Researcher: The target is the TnpV protein from Christensenella: MIELNYLEEADGTMKPLLEVKETILPLTKYGLMRKKFLKEQMSAVYLSLQVTDSLYEHCREVETRAQDMKERVKKDLRALSKPPETEDFMEMVAYQNGIDHQAEEMVLKEIVYSKEIPTITMKKE

The starting minibinder is: MKFSPLDKFAEEFVEKLERKYERIKKNPGSSGWSLKDLEEYLEKYRKFLEKFDDDDPIVKRIKRALREILRIIRKKR

The predicted pose of the binder on its target:
Amino acid sequence: MIELNYLEEADGTMKPLLEVKETILPLTKYGLMRKKFLKEQMSAVYLSLQVTDSLYEHCREVETRAQDMKERVKKDLRALSKPPETEDFMEMVAYQNGIDHQAEEMVLKEIVYSKEIPTITMKKE
Amino acid sequence: MKFSPLDKFAEEFVEKLERKYERIKKNPGSSGWSLKDLEEYLEKYRKFLEKFDDDDPIVKRIKRALREILRIIRKKR
Repeated sequence: MIELNYLEEADGTMKPLLEVKETILPLTKYGLMRKKFLKEQMSAVYLSLQVTDSLYEHCREVETRAQDMKERVKKDLRALSKPPETEDFMEMVAYQNGIDHQAEEMVLKEIVYSKEIPTITMKKE
Repeated sequence: MKFSPLDKFAEEFVEKLERKYERIKKNPGSSGWSLKDLEEYLEKYRKFLEKFDDDDPIVKRIKRALREILRIIRKKR
């Protein structure tokens, strides 16, 4: 796969970087949201991660941790607010969407939009 | 003795940049970066951070780390 990428210069300008990427796993929703958050709200940290070639690894770690937390929170929420006893498909869908929305809000606040300094766990050396 | 997460991040930042410098030096042309590109990027980054509020502790610490790595790189040249 050939991908045209840009490297953001420290002064905010973009430098084109053409690179063949055959094994890169694309970021998903929470990873992309983390990247955007850092670029917009913590640009000094963003640039530090970018120049050290650590940005995608960080966003991957965050999205993995966010998804894992979301599943745990959904389980806890369902234990506190049991699903309706219904045969109505739309009522069950509304319940599950409500659970999903609540869990996502917690995950965004705690992990994806965290202003805590990034930790680099799982790094070799 | 207690390392703050910010101090740990800054120390790792310096270490990673030093390793990147050595990689480029050992294998010129193997990446999209030359040593000149890296040094120019770091200098632009340092200047960019001067536009931020000096009271931001994250910005302050990163500015100090940038000065440190630039000093290290120039000594190794």

Modeller: All structures and binding outcomes here are computed predictions, not measurements.

Researcher: Binder K20 forms a salt bridge with target D53 and hydrogen-bonds to the target's V51 backbone, while binder R19 has no steady contact. Is R19->V + K20->Y a predicted gain, loss or neutral for binding?

Modeller: A large loss, and the mutant cannot be placed reliably on the target. Removing the charge pair is a likely cause, though valine may also weaken the helix. The starting design remains the current lead.

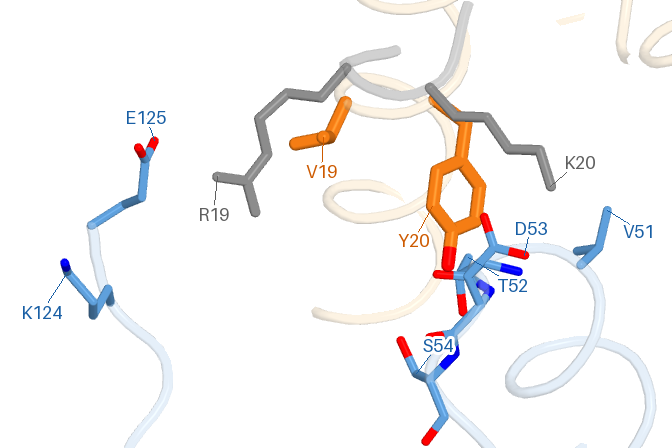
R19->V + K20->Y is overlaid on the earlier pose, with old side chains gray, new ones orange and target residues, including V51 and D53, blue. These views use one predicted model apiece and draw its polar contacts as dashes; the text goes by what most predictions agree on, which may be fewer bonds.

Researcher: Binder L6, early in helix 1, rests against target I117. What's the predicted binding outcome of L6->I?

Modeller: An improvement, making this the current lead. Isoleucine only grazes target I117, and binder K16 leaves target I120, so the contacts don't explain the gain.

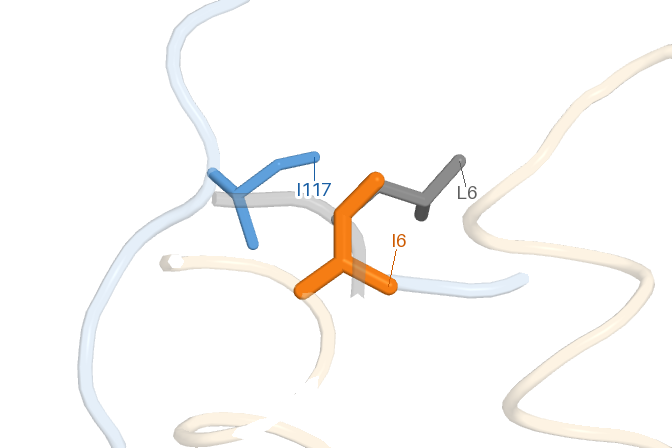
L6->I is shown beside target I117.

Researcher: Binder L49 in helix 2 touches target A44. True or false: L49->F is expected to cost some binding.

Modeller: True, so leucine stays. Phenylalanine reaches target A44 and L47, but among other rearrangements, binder K16 and K20 lose hydrogen bonds to the target backbone. The bulkier ring may disturb the fit elsewhere.

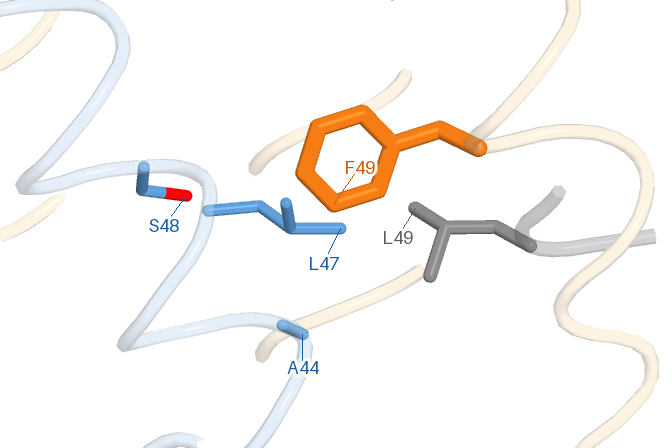
L49->F is shown with target A44, L47 and S48.

Researcher: Binder K16 in helix 1 lies against target T52 and M122, hydrogen-bonding to target S54 and the T121 backbone. Label the prediction for K16->L as gain, loss or neutral.

Modeller: A large loss, with no dependable bound arrangement. Leucine cannot make lysine's hydrogen bonds, which probably matters at this polar patch.

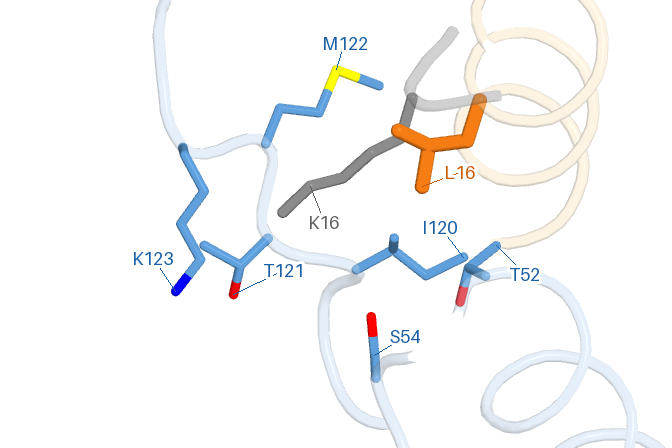
K16->L is shown with target T52, S54, T121 and M122.

Researcher: Binder I6 only grazes target I117. What's the modelled outcome of I6->G?

Modeller: A large reduction, leaving the binder's placement uncertain. With so little contact to lose, the likelier cause is that flexible glycine loosens the start of helix 1.

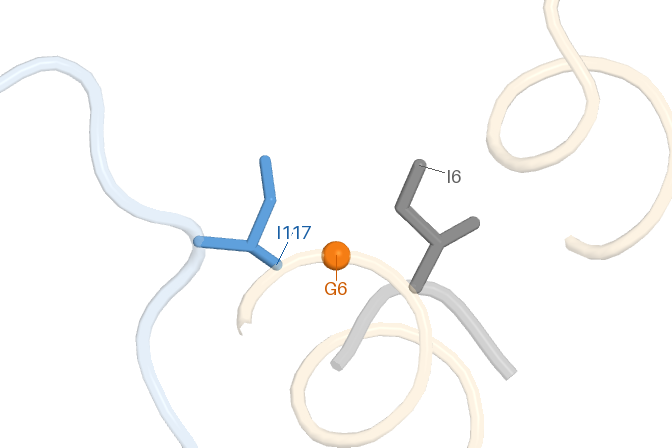
I6->G is overlaid on the earlier pose beside target I117.

Researcher: At that same light contact, true or false: I6->E would cost predicted binding.

Modeller: False; it gains and becomes the current lead. Binder E6 and P5 both settle against target I117, and binder E12 meets target T119. Glutamate's carbon chain can pack, while its negative charge may stabilize the helix's amino end.

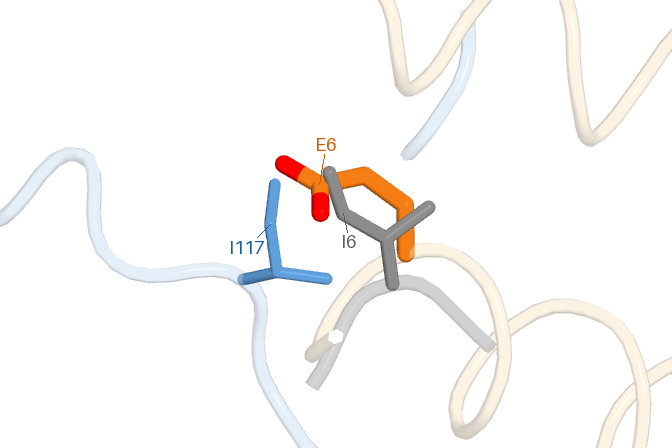
I6->E is shown beside target I117.

Researcher: In helix 1, binder P5 now touches target I117, while binder E15 has no steady partner. Is P5->L + E15->A a computed gain, loss or neutral?

Modeller: A large loss, without a reliable docking position. Proline may help start the helix and seat it on the target, but the two mutations' effects can't be separated.

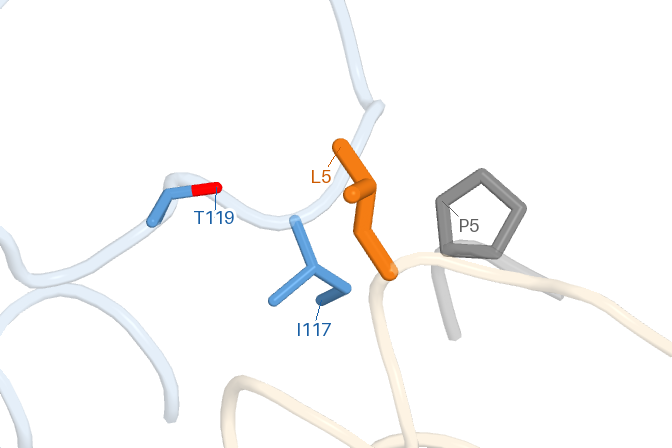
P5->L is shown with target I117 and T119.

Researcher: In the binder's loops, F3 makes no lasting target contact and F52 just brushes target S43. What's the predicted outcome of F3->L + F52->A?

Modeller: An improvement, and both mutations enter the current lead. Neither new residue touches the target steadily, so the contacts offer no explanation, and neither mutation earns the credit alone.

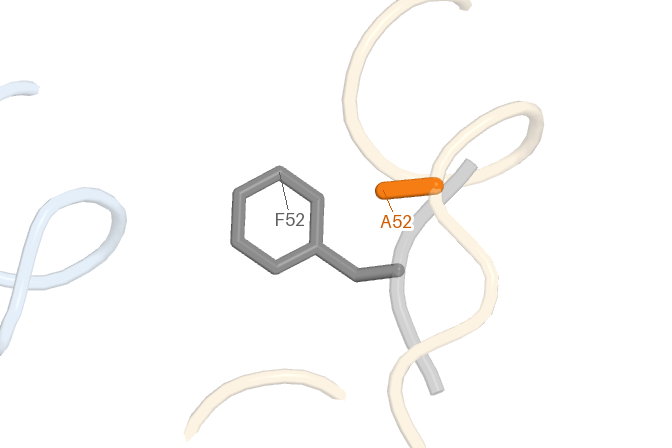
F52->A is shown with the old binder overlaid on the new pose and no target residue near enough to draw.

Researcher: Binder K8 touches target T119. Binder Y41 in helix 2 lies against target L7, E9 and V51 and hydrogen-bonds to the E8 backbone. True or false: K8->R + Y41->R would weaken modelled binding.

Modeller: False; it stays about level, and the current lead is unchanged. Binder R8 hydrogen-bonds to the target backbone at I117 and P118. Binder R41 bonds to target Q50 and keeps V51. New polar contacts may offset the lost aromatic packing.

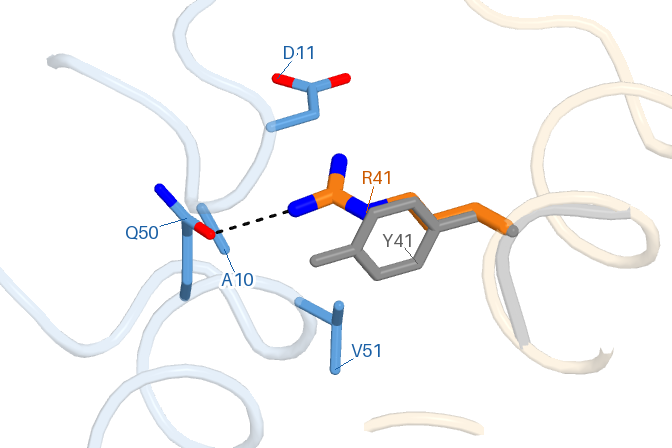
Y41->R is shown near target Q50 and V51, with the old binder overlaid on the new pose.

Researcher: Binder I58 in helix 3 sits against target I117. Label I58->Y as a predicted gain, loss or neutral.

Modeller: A large loss. Tyrosine touches target V45 and I117 and hydrogen-bonds to the latter's backbone, but binder E6 loses its packing with target I117, as does binder E12 with target I120. The larger ring may crowd helix 1.

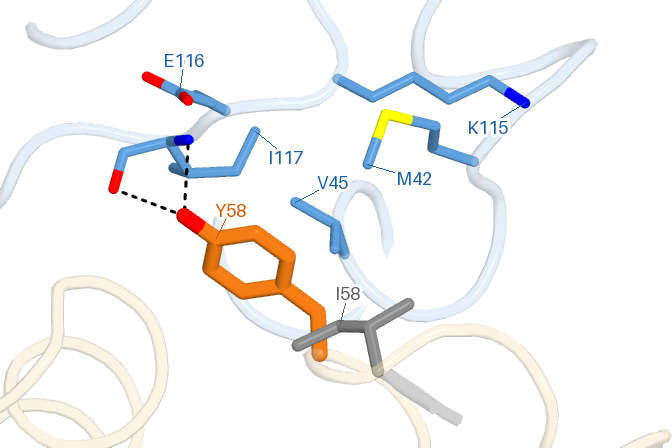
I58->Y is shown with target V45 and I117.

Researcher: Binder Y45 in helix 2 contacts target A10 and L47, hydrogen-bonding to target S48 and the backbone of A44 and S48. What's the computed outcome of Y45->H?

Modeller: A reduction. Histidine keeps only target L47, and its smaller, more polar ring probably covers this patch less well.

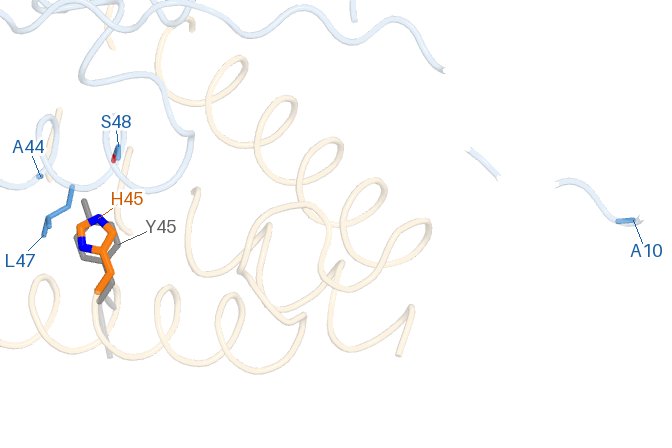
Y45->H is shown with target A10, A44, L47 and S48.

Researcher: Binder Y41 still spans target L7, E8, E9 and V51, and binder L42 skims that valine. True or false: Y41->H + L42->I is expected to lose binding.

Modeller: True. Binder H41 keeps target L7 and E9 and hydrogen-bonds to E9, while binder I42 has no steady contact. Neither holds target V51, which may explain the loss, though either mutation could be responsible.

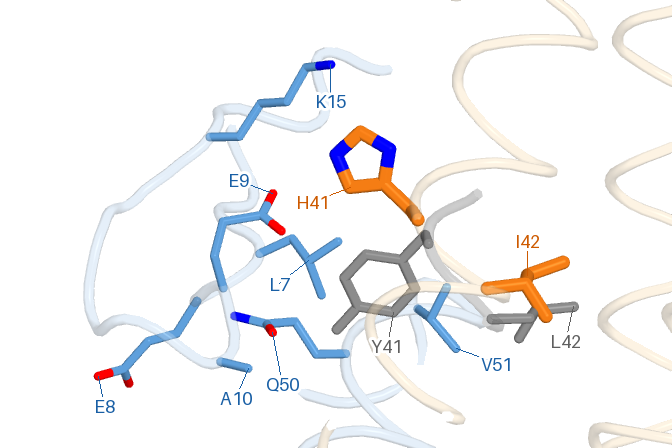
Y41->H + L42->I is shown with target L7, E8, E9 and V51.

Researcher: In helix 1, binder F9 nestles among target V45, S48, L49, I117, P118 and I120, and binder L17 meets target V51 and T52. Is F9->L + L17->T a modelled gain, loss or neutral?

Modeller: A loss. The binder shifts, with L9 retaining only target I117 and I120, and binder T17 only target V51. Both mutations reduce hydrophobic bulk, so either may contribute.

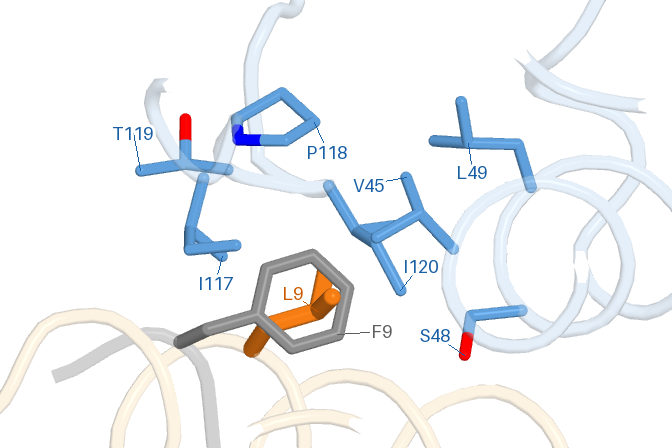
F9->L is shown with target V45, L49, I117 and I120.

Researcher: Binder K8 touches target T119, and binder Y45 bridges target A10, A44, L47 and S48. What's the predicted outcome of K8->L + Y45->M?

Modeller: A large reduction. Binder L8 has no stable contact, and binder M45 holds only target L47. A flexible chain may substitute poorly for the ring, though K8->L could share the blame.

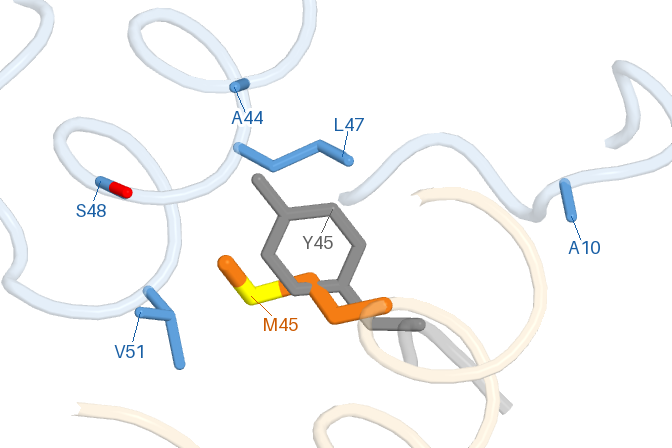
Y45->M is shown with target A10, A44, L47 and S48.

Researcher: Binder Y45 has those hydrogen bonds to target A44 and S48. True or false: Y45->F would cost predicted binding.

Modeller: False; it is roughly retained, and the current lead keeps tyrosine. Phenylalanine lies against target A44, L47 and S48 without hydrogen bonds, suggesting that the ring matters more than the hydroxyl.

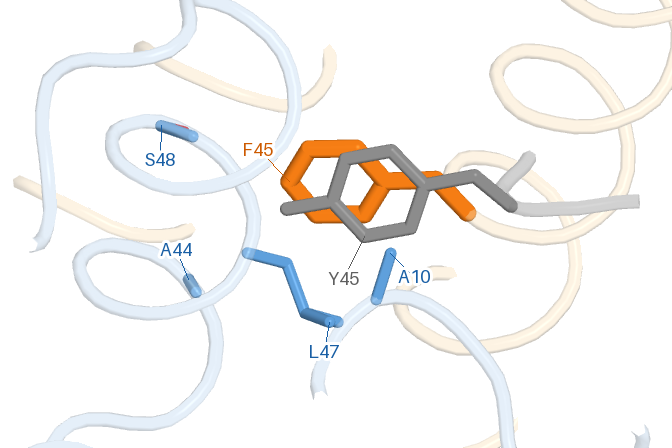
Y45->F is shown with target A10, A44, L47 and S48.

Researcher: Binder L17 covers target V51 and T52. Label L17->E as an expected gain, loss or neutral.

Modeller: A large loss, and no convincing complex emerges. Burying a charge against target V51 is probably costly, and target D53 may repel it.

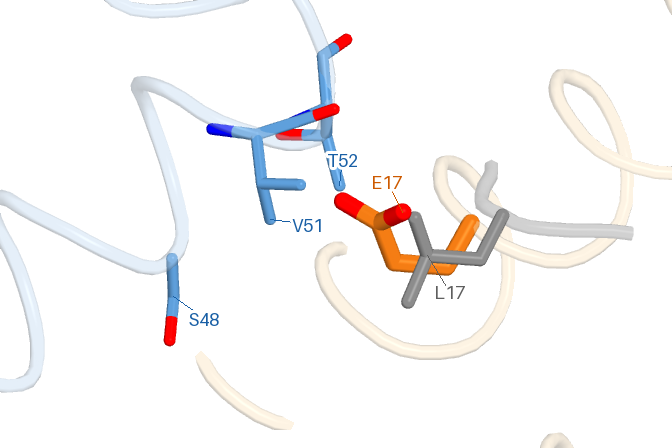
L17->E is overlaid on the earlier pose beside target S48, V51 and T52.

Researcher: Binder F9 sits between the target's helix, at V45, S48 and L49, and its loop, at I117, P118 and I120. What's the modelled outcome of F9->M?

Modeller: A large reduction. Methionine keeps those partners except target S48, but the binder shifts and its I62 leaves target A44. The site seems to need the ring's shape as well as its hydrophobicity.

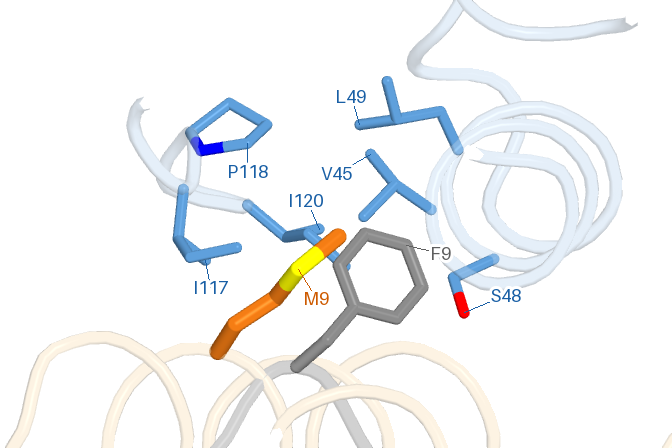
F9->M is shown with target V45, S48, L49, I117, P118 and I120.

Researcher: Which design is best overall?

Modeller: The one carrying F3->L + L6->E + F52->A, predicted to bind far better than the start, with a confidently modelled interface: MKLSPEDKFAEEFVEKLERKYERIKKNPGSSGWSLKDLEEYLEKYRKFLEKADDDDPIVKRIKRALREILRIIRKKR

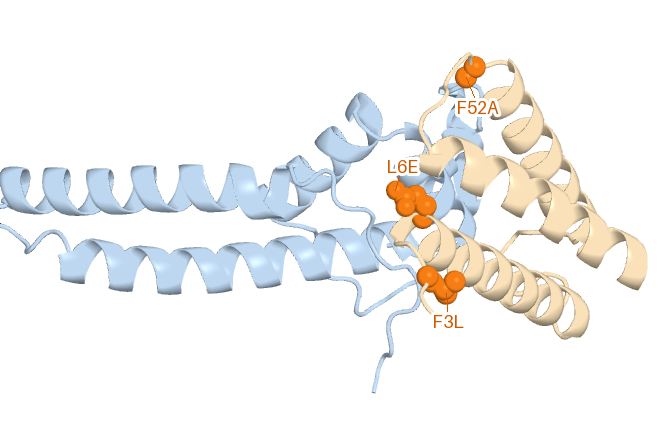
The final complex has the target in pale blue and the binder in pale orange, with side chains changed from the start as orange spheres.

Researcher: What does this target want from a binder?

Modeller: The predictions favor a hydrophobic face on helix 1, with aromatic F9 between the target's helix and loop, and nonpolar L17 over target V51 and T52. Binder F13 shares that face but is untested. Alongside, they favor lysine at binder position 16 and probably at 20, opposite target D53.

On helix 2, they favor tyrosine or phenylalanine at 45, and tyrosine at 41, where arginine is tolerated alongside K8->R. Near target I117, they favor isoleucine at binder position 58, glutamate at 6 and possibly proline at 5.

In the binder, they disfavor glycine at 6, losing the ring at 9, leucine at 16, negative charge at 17, histidine at 45, and bulky aromatics at 49 or 58, even when those add contacts.